Designing a minibinder against a DUF1488 family protein

The target is a DUF1488 family protein from Paraburkholderia sacchari, or possibly one domain of it: MMRFVADVDGVPLDCAITAEALEDHFGADSALEESLRRAFARGETRIHAACTEAIGQAHGAVVLHSGYFRAEDD

The starting design is an 87-residue minibinder: VKKLIKKAESTIKSFKKAQKKDASDQELIRLYVQLVLAIRKIRKIIAKDPKIKNKKTMLFYIAPLSKMKDIVKKEILKRRKEKRKAQ

The two are predicted to dock like this:
Amino acid sequence: MMRFVADVDGVPLDCAITAEALEDHFGADSALEESLRRAFARGETRIHAACTEAIGQAHGAVVLHSGYFRAEDD
Amino acid sequence: VKKLIKKAESTIKSFKKAQKKDASDQELIRLYVQLVLAIRKIRKIIAKDPKIKNKKTMLFYIAPLSKMKDIVKKEILKRRKEKRKAQ
């Protein structure tokens, strides 16, 4: 699991993304930290947008799972 | 377009409900993001099609949504500042 902060119009908000989501949709080769960081950087804009949308729908802490991005693909 | 207006009205109703009770930090954050996204959607649609039929109605909602967003933003930041002082 990789944690990050997304700024939403001047409010920093906490989110996380799973290694599986980074592997499945953003090109991580493994669950090793360097591979995940590269995949996160590759998809950063899309991941931050997903975090913002998920927070608006969440009733708890937001973790972006691989399934979230499968629904967006269509 | 009618879906967007209906969502904006629902978000305003959620804001009024949050003002009546002691909303949690998490509820305020969710509401804040809903307000931000509603404003962004309205502006994006109008920018893409300036002659859209319901433009006047959508613009009518921007001012109240923006005011509510600022109120919620200030409350979130205030609560975070109070937590830092408590440490």

The site on the target has two sides. One runs from V8 to L13, with hydrophobic strand residues flanking a loop at acidic D9 and G10. The other is a helical stretch from T52 to Q57, followed by a loop from A58 to G60. The binder's second helix spans both sides, while its third follows D9 to P12. Every structure and every shift in binding described here is computed, and none is measured.

Trial 1 makes the changes Q26Y, R30Y and K73W. With these in place, predicted binding falls sharply. In the starting design, binder Q26, R30 and K73 hydrogen-bond to the target backbone at G60, A58 and D9, respectively. Bulky aromatic rings may be unable to reproduce those bonds, though the variant has no reliable pose in which to check.

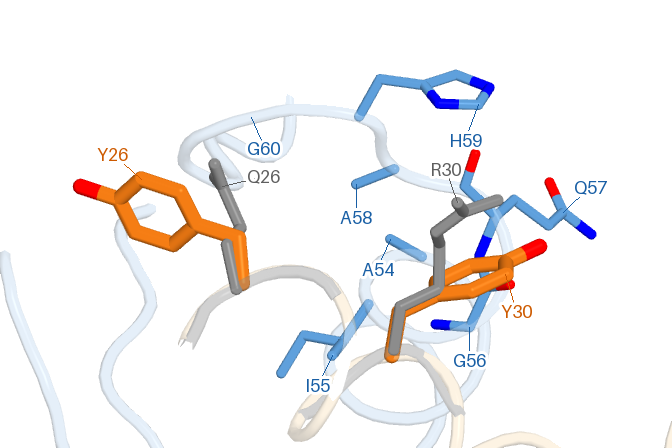
R30Y and Q26Y, overlaid on the earlier design's pose near target A54 to G60, with old side chains gray, new ones orange and target residues blue. Throughout, dashed lines are the polar contacts of just the one model drawn; the text follows the consensus of the predictions, so the two can differ.

Trial 2 tries Q26N, Q34E and R80K. The prediction places this variant below the running best, still the starting design. K80 keeps the hydrogen bond to target P12, but the shorter N26 loses its bond to G60, and E34, lacking glutamine's amide donor, only grazes G56. Binder L37 also leaves target E53. The lost backbone bonds plausibly explain the decline.

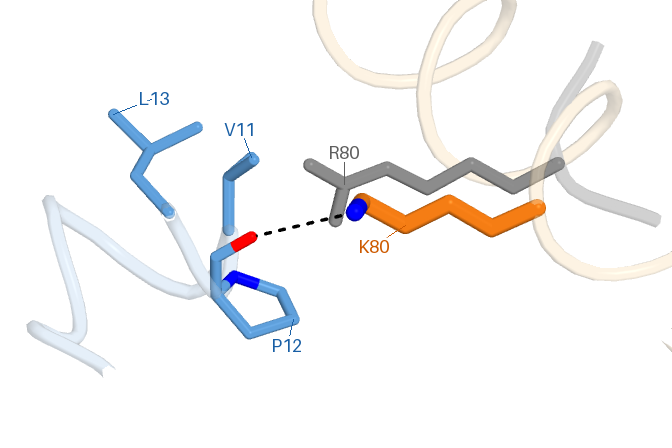
R80K beside target V11, P12 and L13.

Trial 3 combines Q26N, L37H and I76K, which look very harmful to predicted binding. Binder L37 normally rests against target T52 and E53, whereas I76 just brushes V11. Both hydrophobic side chains become polar while position 26 shortens, and without a trustworthy pose their effects cannot be separated.

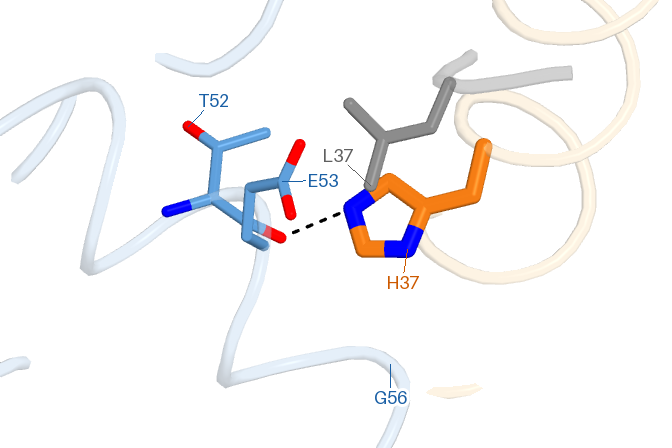
L37H near target T52, E53 and G56.

In trial 4, the Q26R, L37V and R80E variant is predicted to engage the target less strongly than the running best. R26 and E80 make no lasting contact, giving up the backbone bonds to target G60 and P12. Glutamate cannot donate a hydrogen bond as arginine does, and V37, shorter than leucine, scarcely reaches target T52.

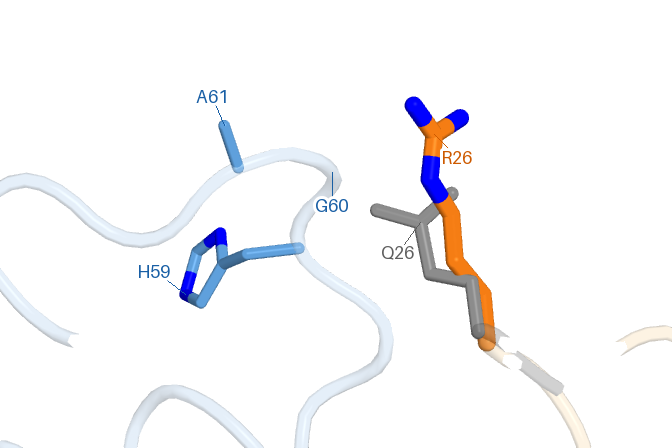
Q26R near target H59, G60 and A61.

Trial 5 adds Y32R, Q34G and R80A, which should make binding much weaker. The changes remove the binder ring that covers target V8 and V11, along with the side chains that bond to G56 and P12. Glycine may also loosen the helix. These remain inferences, since the complex cannot be modelled with confidence.

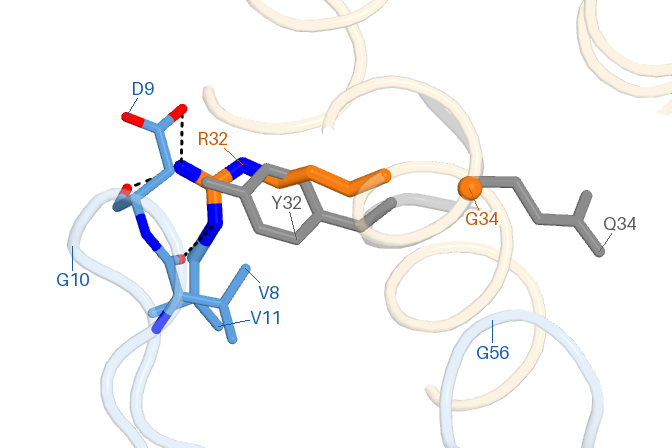
Y32R and Q34G with target V8 to V11 and G56.

Trial 6 brings Q26E, Y32F and L37R, and predicted binding drops steeply. No dependable pose emerges. Binder position 32 keeps its ring but loses its hydroxyl, position 26 loses the donor for target G60, and a long, charged side chain replaces the leucine against T52 and E53. No single change can be blamed.

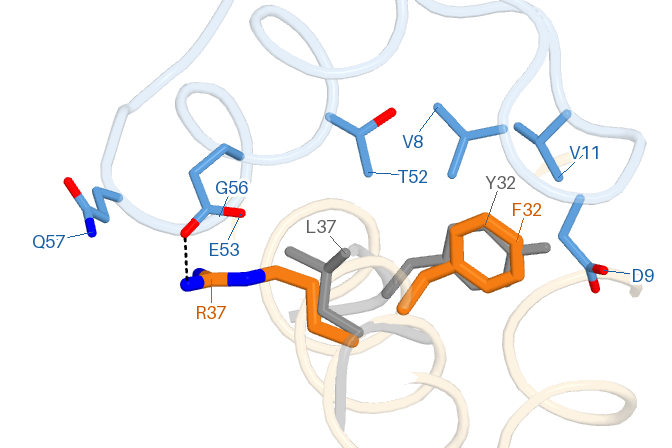
Y32F and L37R among target V8, D9, V11, T52 and E53.

Trial 7 tests R40T, R43E and L77F. The calculation puts this variant above the running best. Binder L77 has no steady contact, but the larger F77 lies against target V11 and P12, nonpolar surfaces well suited to a ring. T40 gives up the salt bridge to target D9, E43 stays off the target, and binder K41 gains a salt bridge to E53. The ring and the new ion pair are both plausible contributors. All three changes carry forward into the new running best.

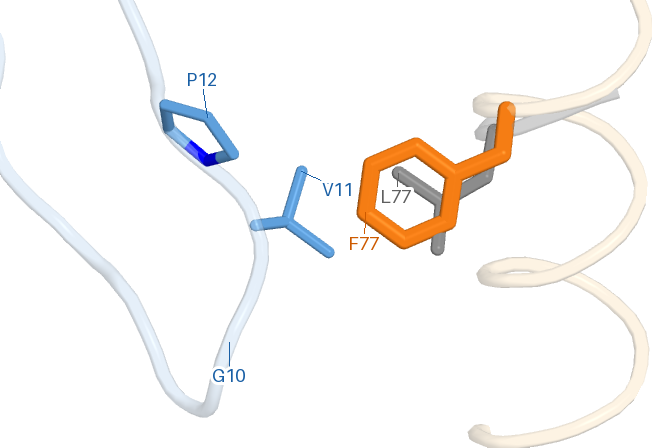
L77F beside target G10, V11 and P12.

Trial 8 introduces V36N, L37K and R80V, which appear to hurt modelled binding badly. The variant's placement is uncertain. In the running best, binder V36 sits against target V8 and D9, next to L37 on T52 and E53. Making both polar may weaken this central patch, while V80 cannot supply arginine's bond to P12.

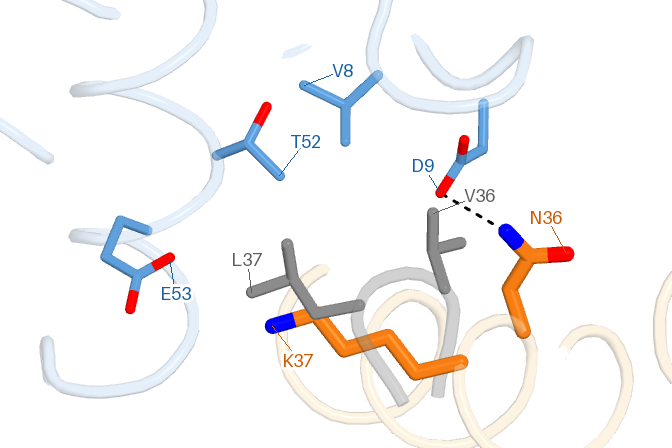
V36N and L37K near target V8, D9, T52 and E53.

In trial 9, the Y32D, V33E and I76M variant is expected to hold the target far less strongly than the running best. Binder Y32 covers target V8 and V11, and V33 nestles against T52, I55 and G56. Burying carboxylates on these largely nonpolar surfaces is probably costly, although no convincing pose is available to show it.

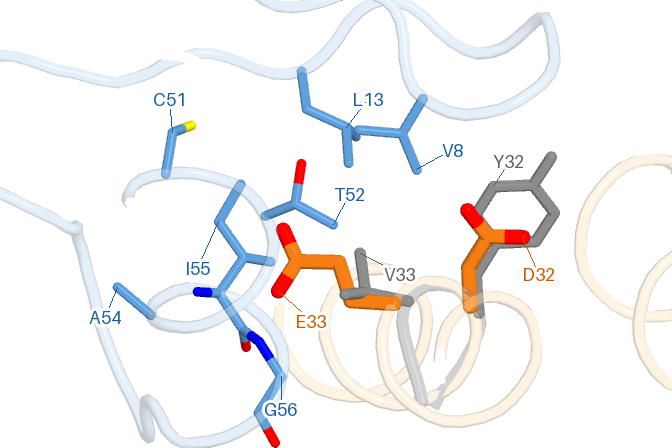
Y32D and V33E, overlaid on the earlier design's pose near target V8, L13, T52, I55 and G56.

Trial 10 adds K69R, K73A and R80S, which should weaken binding greatly. Binder K69 pairs with target D9, K73 bonds to its backbone, and R80 bonds to P12. Arginine preserves the charge at 69, but alanine and serine probably leave the third helix short of reach. The model finds no settled arrangement.

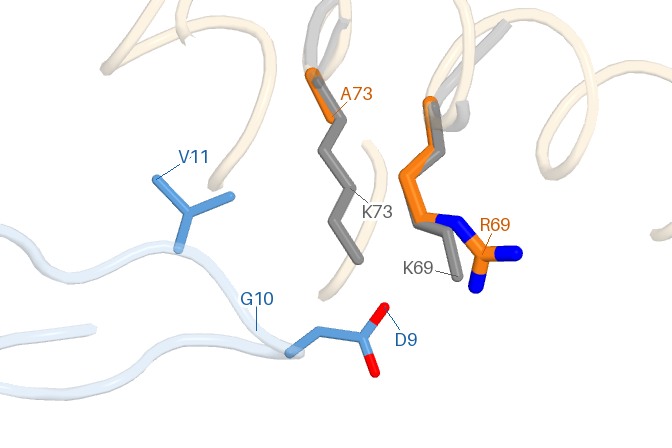
K73A and K69R, overlaid on the earlier design's pose beside target D9, G10 and V11.

Trial 11 makes Y32D, K73I and I76L. With them, predicted binding falls a long way, and the pose is again unreliable. Aspartate replaces the binder's ring with a negative charge close to target D9, while isoleucine removes a positive hydrogen-bond donor from the same loop. Both seem poor matches for an acidic neighborhood.

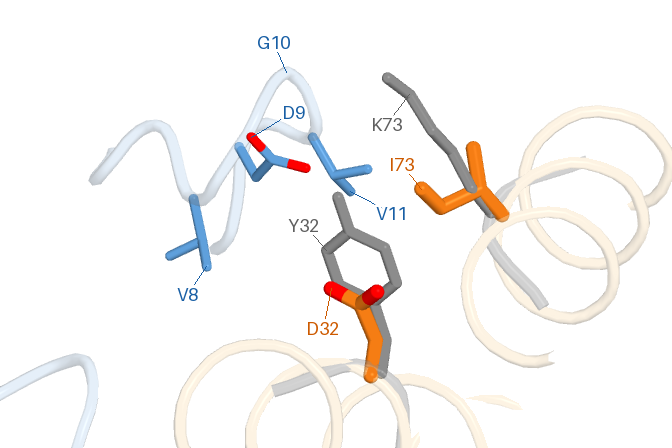
Y32D and K73I, overlaid on the earlier design's pose near target V8 to V11.

Trial 12 tries V33A, L35I and F77L, and the prediction lands far below the running best. A33 still meets target T52 and I55 but loses G56, and L77 only skims G10 and P12. Position 35 stays off the target. The contact of binder V36 with D9 and the bridge from K41 to E53 also disappear, suggesting that smaller side chains loosen the wider fit.

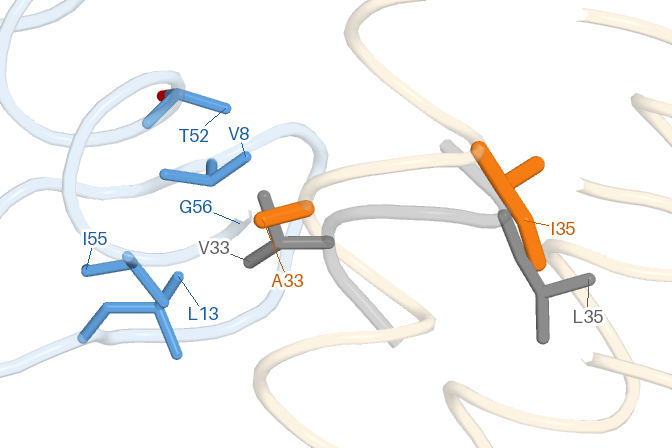
V33A and L35I with target V8, L13, T52, I55 and G56.

Trial 13 combines K69E, F77L and R80F, which look strongly unfavorable in the calculation. E69 would turn the binder's attraction to target D9 into repulsion. The other changes remove the ring over V11 and P12 and the donor to the P12 backbone. With the pose unresolved, any of these could matter.

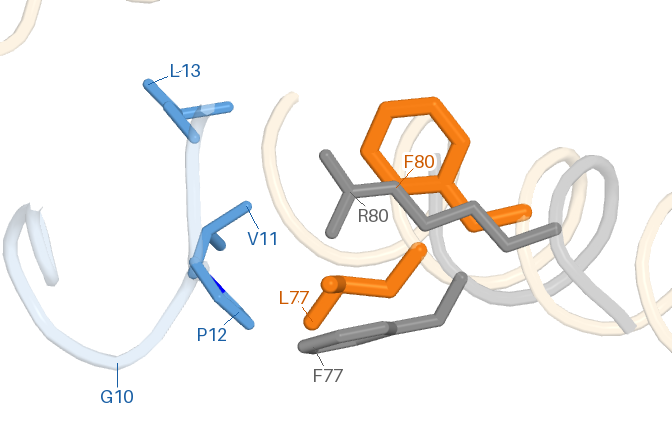
F77L and R80F, overlaid on the earlier design's pose beside target G10 to L13.

In trial 14, the V33H, K41I and F77L variant is predicted to bind much less strongly than the running best. Histidine may crowd the space that valine fills against target T52, I55 and G56. Isoleucine cannot form a salt bridge to E53, and position 77 again loses its ring. No credible pose distinguishes these explanations.

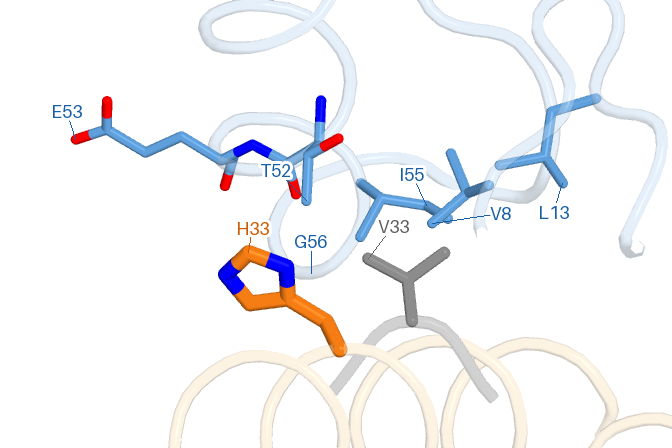
V33H near target T52, E53, I55 and G56.

Trial 15 adds V1S, Y32F and K85A, which should make binding much tighter. F32 still covers target V8 and V11 but drops tyrosine's hydrogen bonds to the V8 and D9 backbone. Binder K73 gains a salt bridge to D9 while leaving G10. Positions 1 and 85 make no steady contact before or after. Removing the hydroxyl may let the loop and lysine settle better, but Y32F is not tested alone, and it also appears in the unsuccessful trial 6. All three changes carry forward into the new running best.

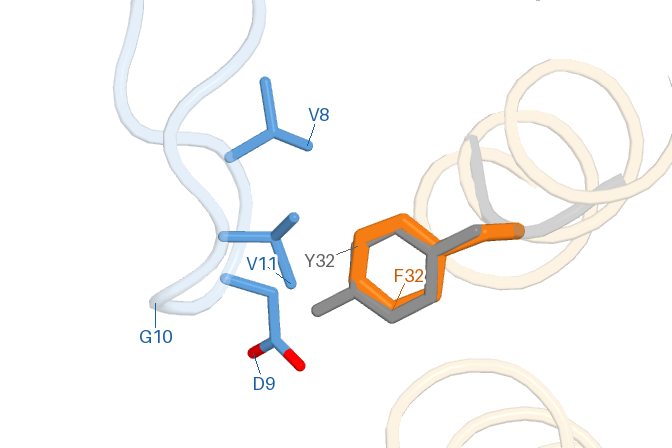
Y32F beside target V8, D9, G10 and V11.

Trial 16 makes R30L, K73A and F77V, and predicted binding falls substantially. In the running best, binder R30 lies along target G56 and Q57 and hydrogen-bonds to H59 and the A58 backbone. L30 retains only G56. A73 loses its hold on D9, and V77 leaves V11 and P12, merely brushing G10. Binder Q26, Q34 and V36 also lose contacts, so the shorter side chains seem to loosen both sides of the site.

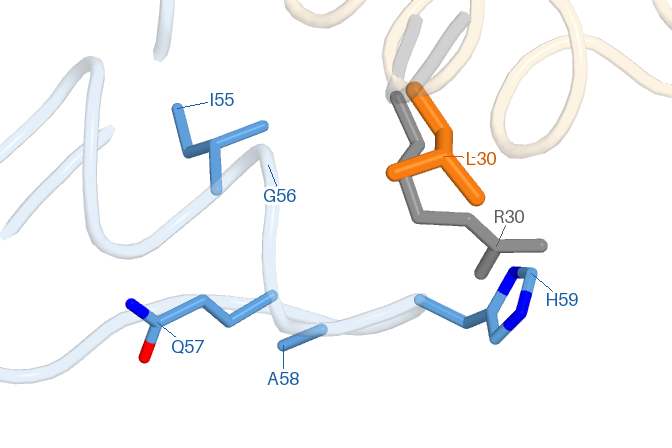
R30L beside target I55 to H59.

Trial 17 tests I29E, V36Y and L37N. The prediction places this variant about level with the running best. E29 still rests against target L13, Y36 keeps V8 and D9 while extending to T52, and N37 trades leucine's packing for a hydrogen bond to the T52 backbone. Binder F32 gains contact with D9, but K73 loses its salt bridge there. Gains and losses may cancel, and the changes are not kept.

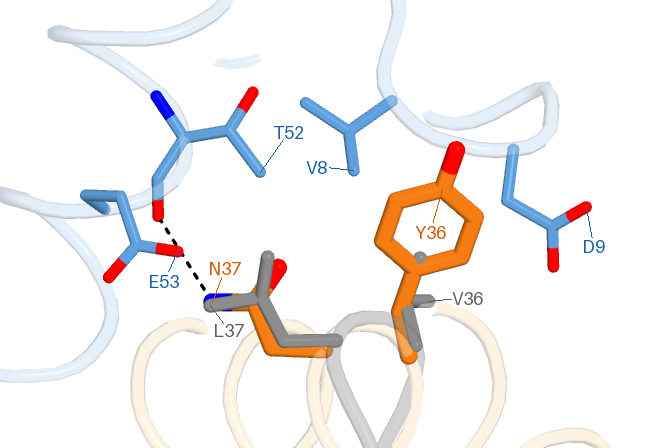
V36Y and L37N near target V8, D9, T52 and E53.

The best design overall comes from trial 15 and carries V1S, Y32F, R40T, R43E, L77F and K85A. It is predicted to bind far better than the start, with a confidently modelled interface: SKKLIKKAESTIKSFKKAQKKDASDQELIRLFVQLVLAITKIEKIIAKDPKIKNKKTMLFYIAPLSKMKDIVKKEIFKRRKEKRAAQ

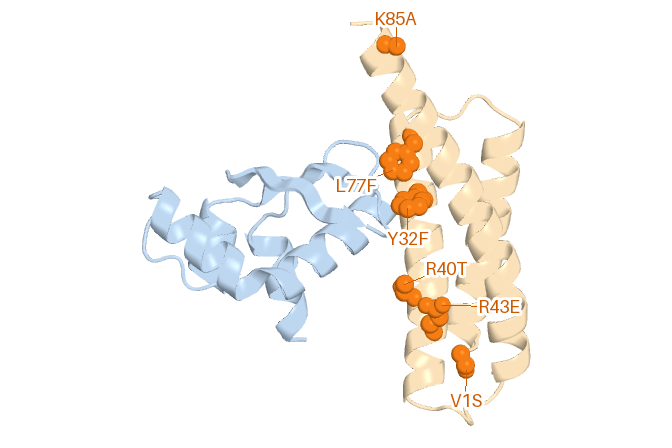
The final complex, with the target pale blue, the binder pale orange and side chains that differ from the start as orange spheres.

The predictions favor a nonpolar center on the binder: F32 over target V8 and V11, F77 over V11 and P12, and a compact V33 against T52, I55 and G56. Binder I29, V36 and L37 extend that center but appear more adaptable, since replacing them together can leave predicted binding level.

Around the center, the predictions favor long hydrogen-bond donors and positive charges. Binder R30, Q34 and R80 reach the target backbone at A58, G56 and P12, with Q26 resting by G60. Binder K69 and K73 pair with target D9, and K41 with E53. They disfavor designs that put charge at 32 or 33, shrink 33 or 77, place acids near target D9, or strip away the donors. Because every trial changes several positions together, these preferences are inferred from combinations.